# Reshaping a nanobody against a halobacterial biotin/lipoyl attachment domain protein

Our target was a biotin/lipoyl attachment domain-containing protein from Halobacteria: MAGNDHLEINTADVWPEDTDENEGVVSNWFTSEGSQVEEGDTLCEIQVEKVSVDVPAPAAGTVHEIVCAEDDEFERGDILAVLEAA

Our starting binder was a nanobody: QVQLVESGGGLVQPGGSLRLSCAASGFTLSRRVMSWVRQAPGEGFEWVSSILPSGEIFDGDSAKGRFTTSRDDAKNTLYLQMSNLQPEDTGVYYCATGSRSSLGSENASWGQGTQVTVSS

In silico complex, binder last:
């Protein structure tokens, strides 16, 4: 059997409506690599312009790899992390 | 503009080898999960492998022991080295952004594919 799936945590999926801004920054991570999470758990908080966005886990699983650390800047469509779904 | 272009396909005899390339432009390959996917004539898509931003590789059943995925970050190019090819490996090989389950999403980008034909 192939292993578990490796889901991208993509900023495009959580981008605020009604903004022309294309950049954001990671404010805080609430989980770390190796952490187990449930669907809907807040993984991190990002800031786009003046909007803070909580980024939820799309499924239960393990935070496999953090791609953008706290204070890292990113563009819309960059991934923040890879989740290994159970 | 995001683009993925596969190359390196061709006709080989059973037991043969091929190396496929996927040149990316408009984004950095190493910041995404990237996958190889194939489609045999008249069949659905079959996930072949994925490589994570860290470089960690996950192989599907068809790839284990015979295919090796790699990435050259300086050239922004993904590779699939195939060995011991058999007729059932015949199909169109695509590279795409995303993992196995996310390949059908609106955010996935796909190349046009490169044909691999294994025939005596």
């Amino acid at each position: 059997m192939a292993g578990n799936d490796h889901l991208e945590i993509n900023t495009a999926d959580v981008w605020p409506e009604d903004t022309d801004e294309n950049e954001g920054v990671v404010s805080n991570w609430f989980t770390s690599e190796g952490s187990q999470v449930e669907e809907g758990d807040t993984l991190c908080e990002i800031q786009v312009e003046k909007v803070s966005v909580d980024v939820p886990a799309p499924a239960a699983g393990t935070v496999h790899e953090i791609v953008c650390a706290e204070d890292d800047e990113f563009e819309r469509g960059d991934i923040l992390a890879v989740l290994e779904a159970a | 503009q995001v683009q993925l272009v596969e190359s390196g396909g061709g006709l080989v005899q059973p037991g043969g080898s091929l190396r496929l390339s996927c040149a990316a432009s408009g984004f950095t390959l190493s910041r995404r999960v990237m996958s190889w996917v194939r489609q045999a004539p008249g069949e659905g898509f079959e996930w072949v492998s994925s490589i994570l931003p860290s470089g960690e590789i996950f192989d599907g059943d068809s790839a284990k022991g015979r295919f090796t995925t790699s990435r050259d970050d300086a050239k922004n190019t993904l590779y699939l080295q195939m060995s011991n090819l058999q007729p059932e490996d015949t199909g169109v090989y695509y590279c795409a952004t995303g993992s196995r389950s996310s390949l059908g999403s609106e955010n996935a980008s796909w190349g046009q594919g490169t044909q691999v034909t294994v025939s005596s």

The site consisted mostly of strands and loops. The binder's CDR1 met target E8, CDR2 lay against target H6, H64, E65, V67 and V82, and CDR3 reached residues including target D5, H6 and D13. Positions were numbered sequentially along each chain, not by an antibody scheme.

The structures and the binding outcomes all came from computer prediction, with nothing measured in the lab. In each round, a script altered the best design so far, which I'll call the template, and only an improvement was carried forward.

## Round 1: S to T at position 99

Were the binder to take on S to T at position 99, the prediction went, its binding would improve. In CDR3, S99 had hydrogen-bonded to target D5 and to the backbone of target H6, while resting against that histidine. T99 gave up the D5 bond, kept both H6 contacts and also touched target L7.

Threonine's extra methyl group plausibly added packing while preserving the hydroxyl, although contacts shifted elsewhere too, with binder P53 trading target V82 for I79. This variant became the template.

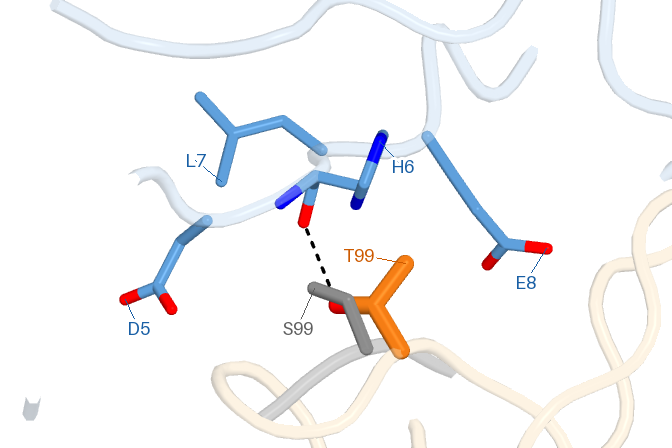
S to T at position 99, with the old side chain in gray, the new one in orange, and target D5, H6, L7 and E8 in blue. Only one of the repeated predictions is pictured each time, with dashes for its possible hydrogen bonds; the discussion ignores those that don't recur across predictions.

## Round 2: R to M at position 31

In models of the complex, the variant with R to M at position 31 bound far more favorably than the template. R31, in CDR1, had formed a salt bridge with target D78 and a hydrogen bond to the backbone of target E73. M31 instead lay against target V67 and D78, and its backbone hydrogen-bonded to that of target I79.

Despite the nearby acid, this patch apparently suited a flexible, nonpolar side chain better than a charged one. M31 joined T99 in the template.

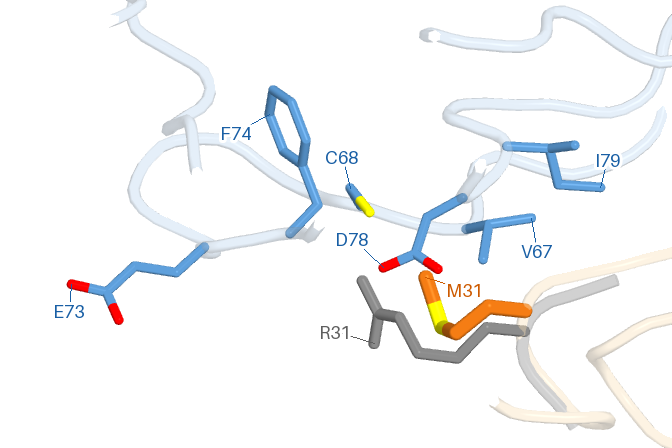
R to M at position 31, with target V67, E73, D78 and I79.

## Round 3: R to K at position 32

If you changed R to K at position 32, predicted binding fell sharply. R32, in CDR1, had made a salt bridge with target E8, whereas K32 bonded to the backbone of target G77. Next door, binder V33 lost both its backbone hydrogen bond and its packing with E8.

Positive charge alone was thus insufficient. Arginine's longer reach and broad, flat tip may have held this part of the loop in place.

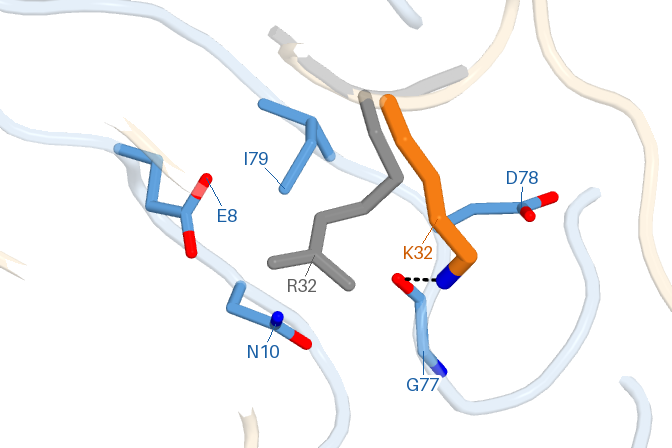
R to K at position 32, with target E8, N10 and G77.

## Round 4: V to L at position 33 and F to I at position 58

A quick look at V to L at position 33 with F to I at position 58: the pair seemed to hurt modelled binding badly. L33, in CDR1, kept valine's contacts with target E8 and added target H6. I58, in CDR2, touched H6 as phenylalanine had, while binder T99 lost target L7.

With so much preserved, the contacts did not explain the size of the drop, and neither change could be singled out.

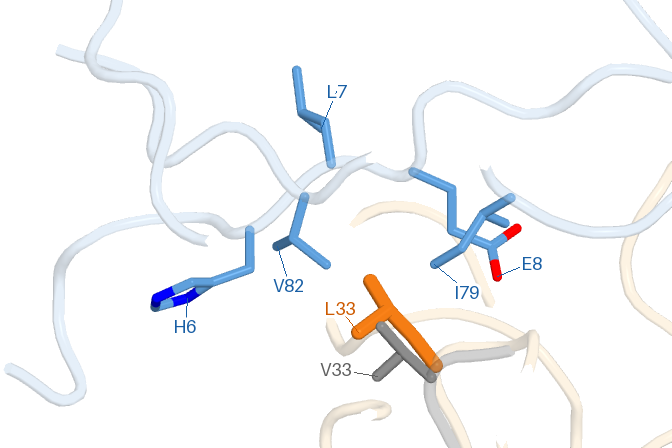
V to L at position 33, with target H6, L7 and E8.

## Round 5: P to H at position 53

As a result of P to H at position 53, much predicted affinity was lost. P53, in CDR2, had nestled against target E65, V67 and I79. With histidine there, the binder could not be placed reliably, perhaps because a larger, polar ring fitted poorly against that valine and isoleucine.

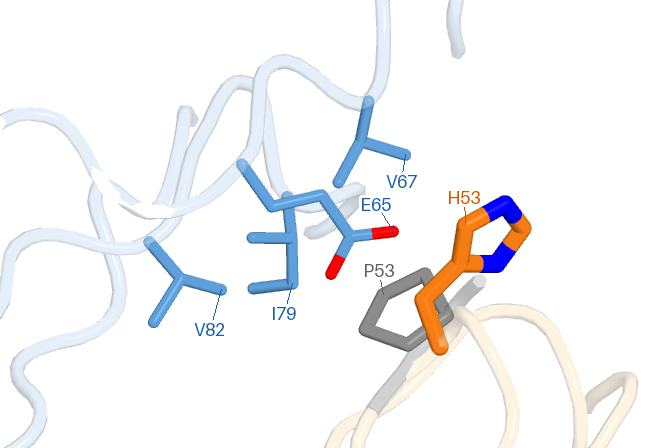
P to H at position 53, with target E65, V67, I79 and V82.

## Round 6: R to N at position 32

Were the binder to adopt R to N at position 32, the expected result would be a large loss of binding. No dependable arrangement of the complex emerged. Asparagine, short and neutral, presumably could not replace arginine's salt bridge to target E8.

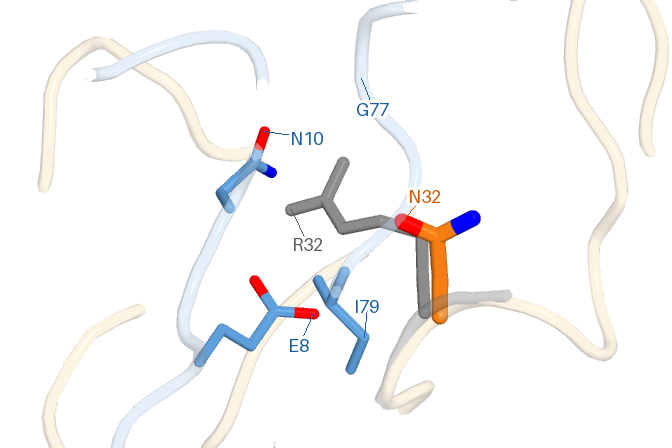
R to N at position 32, laid onto the earlier design's pose, with target E8, N10 and G77.

## Round 7: R to K at position 32 and E to D at position 56

In the modelled complex, R to K at position 32 plus E to D at position 56 gave far less favorable binding than the template. R32 had paired with target E8, and E56, in CDR2, had hydrogen-bonded to target H64. The new contacts were too uncertain to read. Lysine had already been costly alone, so we learned little about the shorter acid.

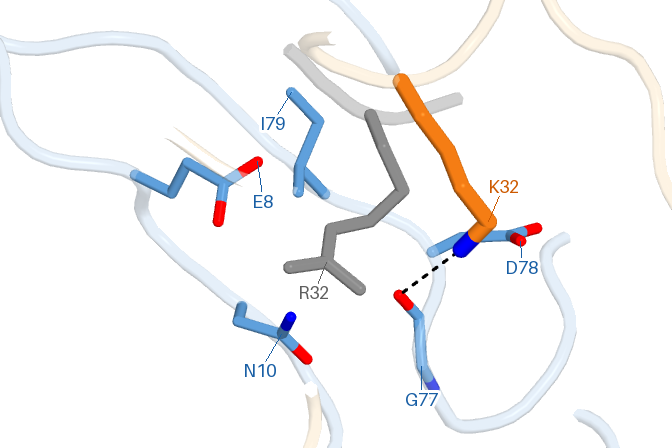
R to K at position 32, with target E8, G77 and D78.

## Round 8: R to K at position 32 and S to M at position 54

If you combined R to K at position 32 with S to M at position 54, computed binding dropped steeply. S54, in CDR2, had held target E65 through both backbone and side-chain hydrogen bonds, and methionine offered no hydroxyl for the latter. However, the variant's placement was unresolved, and lysine alone could have accounted for the loss.

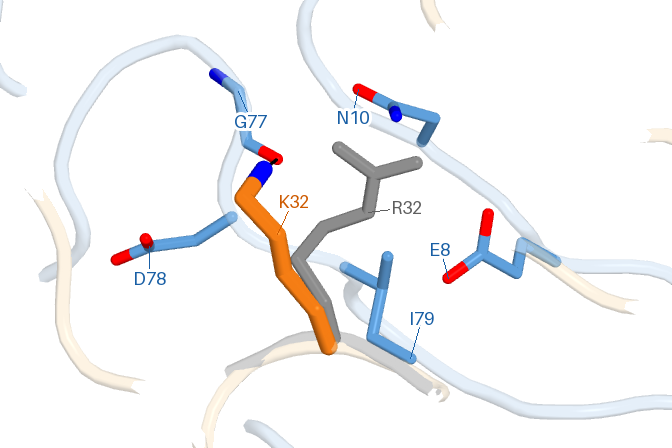
R to K at position 32, with target E8, N10 and I79.

## Round 9: M to Q at position 31

A quick pass on M to Q at position 31: it seemed to hurt predicted binding greatly. Q31 retained the contact with target D78 and the backbone bond with target I79, but it no longer touched target V67.

This was a useful comparison, because the two side chains have similar lengths. It suggested that methionine's nonpolar contact with V67 mattered, and that the backbone bond was not enough.

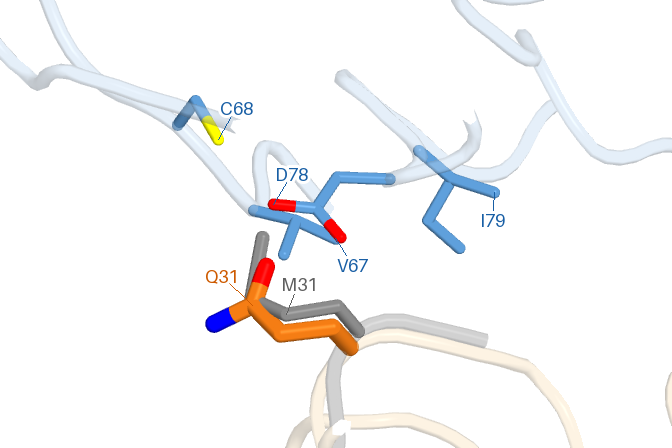
M to Q at position 31, with target V67, C68, D78 and I79.

## Round 10: M to H at position 31 and P to N at position 53

As a result of M to H at position 31 and P to N at position 53, computed affinity suffered heavily. M31 and P53 had both contacted target V67 and I79, and their replacements yielded no trustworthy structure. Bringing two polar groups to that greasy patch was a likely cause, though their shares could not be separated.

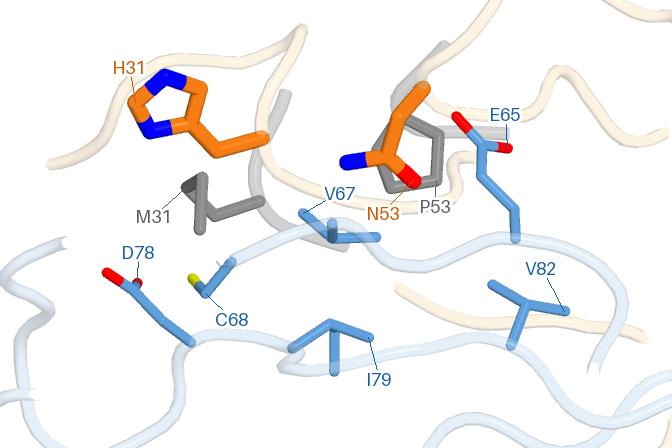
M to H at position 31 and P to N at position 53, with target E65, V67, D78 and I79.

## Round 11: M to R at position 31 and V to Y at position 33

Were the binder to take on M to R at position 31 and V to Y at position 33, its predicted binding would be much weaker. R31 recovered its polar links to target E73 and D78 but lacked methionine's contact with target V67. Y33 spread over target H6, E8 and V82 and hydrogen-bonded to H6, yet lost valine's backbone bond to E8. Binder R32 also left E8 for target G77.

The bulky ring may have displaced the loop, but undoing round 2 was already expected to be costly.

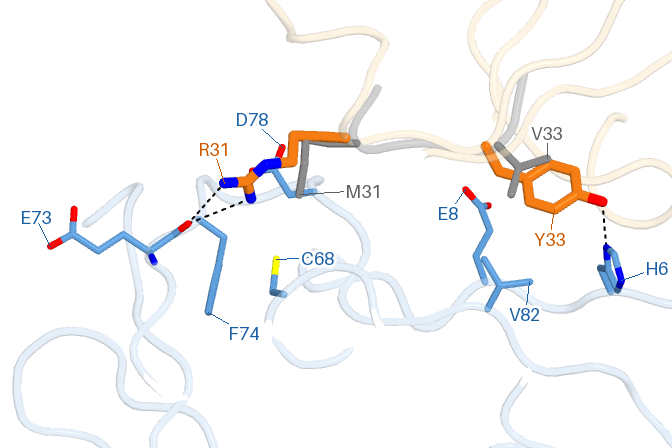
M to R at position 31 and V to Y at position 33, with target H6, E8, E73, D78 and V82.

## Round 12: S to F at position 54 and E to R at position 56

When modelled with the target, the variant with S to F at position 54 and E to R at position 56 bound far less favorably than the template. The original residues had hydrogen-bonded to target E65 and H64, respectively. Two larger side chains may have disrupted that polar edge, but the predicted structure was too uncertain to show how.

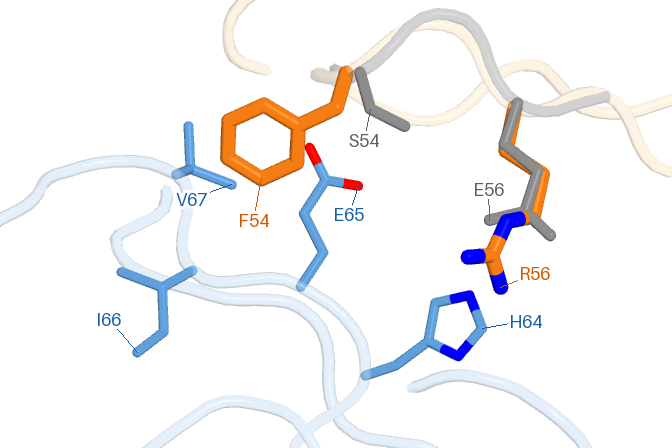
S to F at position 54 and E to R at position 56, laid onto the earlier design's pose, with target H64 and E65.

## Round 13: F to N at position 58

If you changed F to N at position 58, expected binding went down a long way. F58 had leaned on target H6, and the variant settled into no clear binding position. A small amide probably offered too little nonpolar surface to cover the histidine ring.

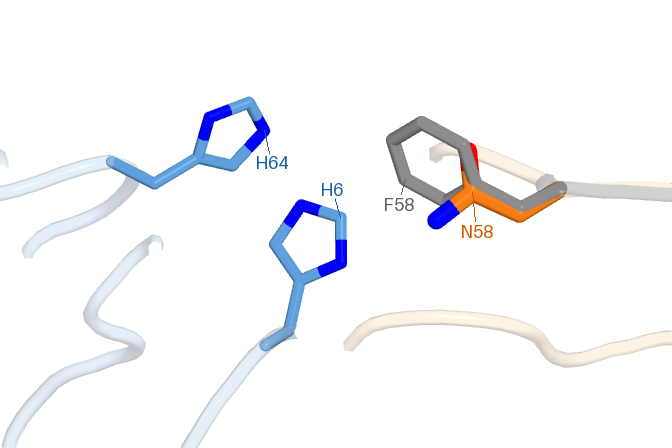
F to N at position 58, laid onto the earlier design's pose, with target H6 and H64.

## Round 14: M to N at position 31 and P to A at position 53

A brief look at M to N at position 31 with P to A at position 53: the pair seemed very damaging to computed binding. M31 and P53 had both pressed against target V67, and the variant gave no reliable contacts to compare. Each change removed nonpolar surface, so weaker packing was plausible, though neither was tested alone.

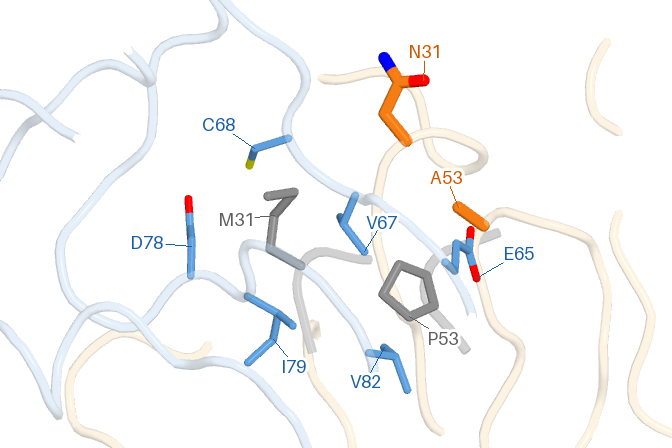
M to N at position 31 and P to A at position 53, with target V67, D78 and I79.

## Round 15: S to R at position 30 and F to L at position 58

As a result of S to R at position 30 and F to L at position 58, predicted affinity was gained. Position 30, in CDR1, had no lasting target contact before or after, while L58 preserved the packing against target H6. CDR2 shifted: binder L52 moved from target V82 to E65, binder P53 and S54 stopped packing against E65, and binder E56 came near that residue's like charge.

Leucine apparently supplied enough nonpolar surface, but the contacts did not explain the gain or assign it to either change. Both entered the template.

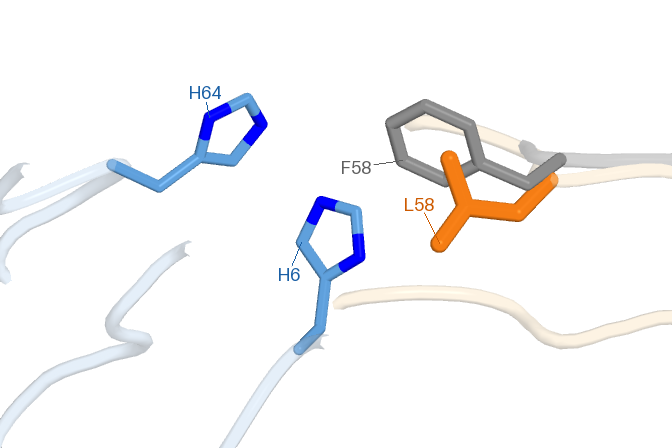
F to L at position 58, with target H6 and H64.

## Round 16: P to V at position 53

Were the binder to carry P to V at position 53, a large loss of binding would be expected. V53 kept proline's contact with target V67 but lost target I79. Binder M31 also lost its contacts with target V67, D78 and I79.

Being nonpolar was therefore not sufficient here. Proline's compact, rigid ring may have helped seat both loops on their shared patch.

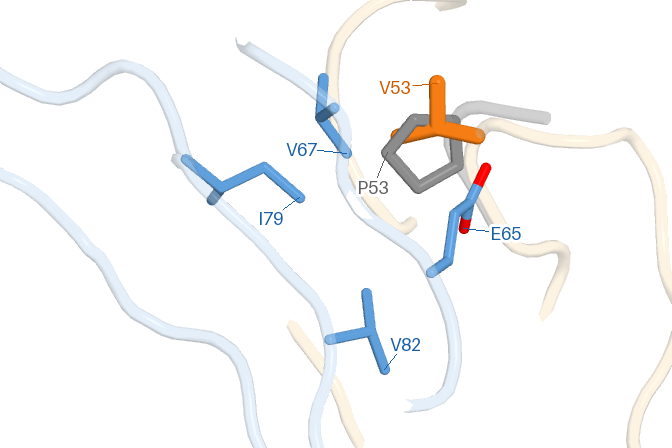
P to V at position 53, with target E65, V67 and I79.

## Round 17: E to Q at position 56 and L to H at position 58

In models of the complex, the variant with E to Q at position 56 and L to H at position 58 bound much less favorably than the template. E56 had bonded to target H64 near target E65, and L58 had covered target H6. The variant could not be positioned with confidence. Any relief of charge repulsion was apparently outweighed, perhaps by a polar residue at position 58, as in round 13.

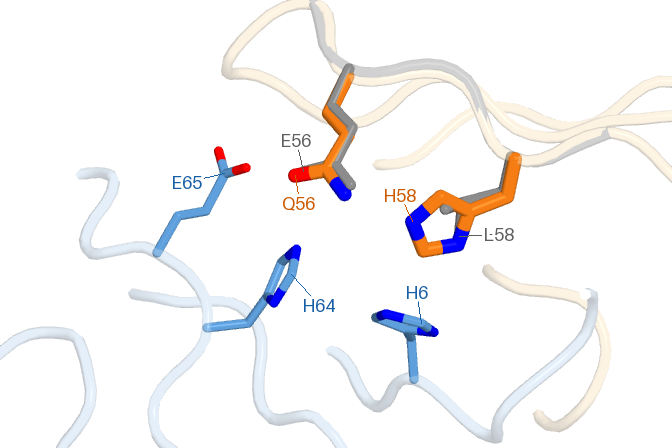
E to Q at position 56 and L to H at position 58, laid onto the earlier design's pose, with target H6, H64 and E65.

## Round 18: L to G at position 52 and R to G at position 100

A quick pass on L to G at position 52 with R to G at position 100: together they seemed to hurt predicted binding severely. In CDR2, G52 lost leucine's packing against target E65. In CDR3, R100 had only grazed target A2, and G100 merely brushed target M1 and N4. Binder W47 picked up those same two residues, while binder T99 lost target L7. Lost packing or looser loops could have been responsible.

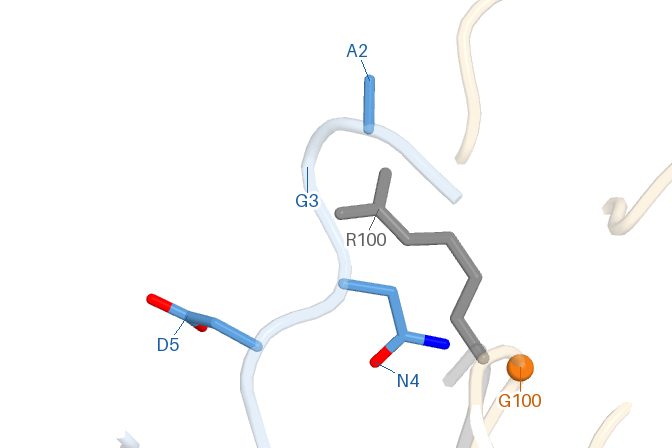
R to G at position 100, with target A2, G3, N4 and D5.

## The resulting design and the target's preferences

The best design overall came from round 15: QVQLVESGGGLVQPGGSLRLSCAASGFTLRMRVMSWVRQAPGEGFEWVSSILPSGEILDGDSAKGRFTTSRDDAKNTLYLQMSNLQPEDTGVYYCATGTRSSLGSENASWGQGTQVTVSS

It carried S to R at position 30, R to M at position 31, F to L at position 58 and S to T at position 99, and it was predicted to bind far better than the start, with a confidently modelled interface.

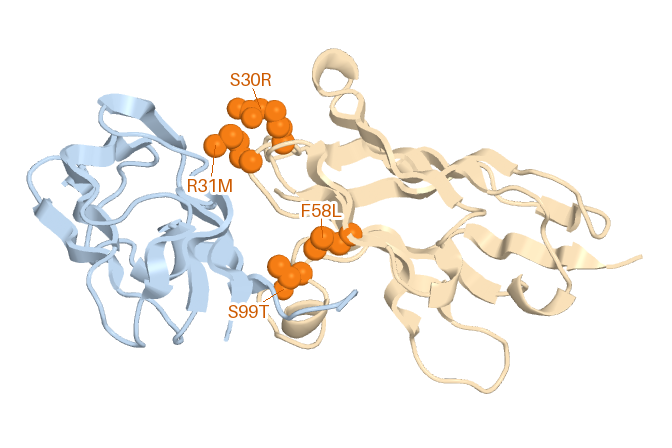
The whole final complex, with the target in pale blue, the binder in pale orange and the side chains that differ from the start as orange spheres.

So what did this target want from a binder? The predictions favored nonpolar cover around target V67 and I79, from a flexible methionine at position 31 and a compact proline at 53. At target E8, they favored arginine at 32, beside a valine at 33 that supplied a backbone bond. Around target H6 and L7, they favored threonine at 99 and a hydrophobic leucine or phenylalanine at 58. Binder L52, S54 and E56 held target H64 and E65, though they were changed only in pairs with other changes, and the hydrogen-bonding S101 and N107 went untested.

The predictions argued against polar residues at 31 and 58, against replacing P53, and against treating lysine as a stand-in for R32. More tentatively, since the evidence came from paired changes, they disfavored extra bulk at 33 and 54 and glycines at 52 and 100.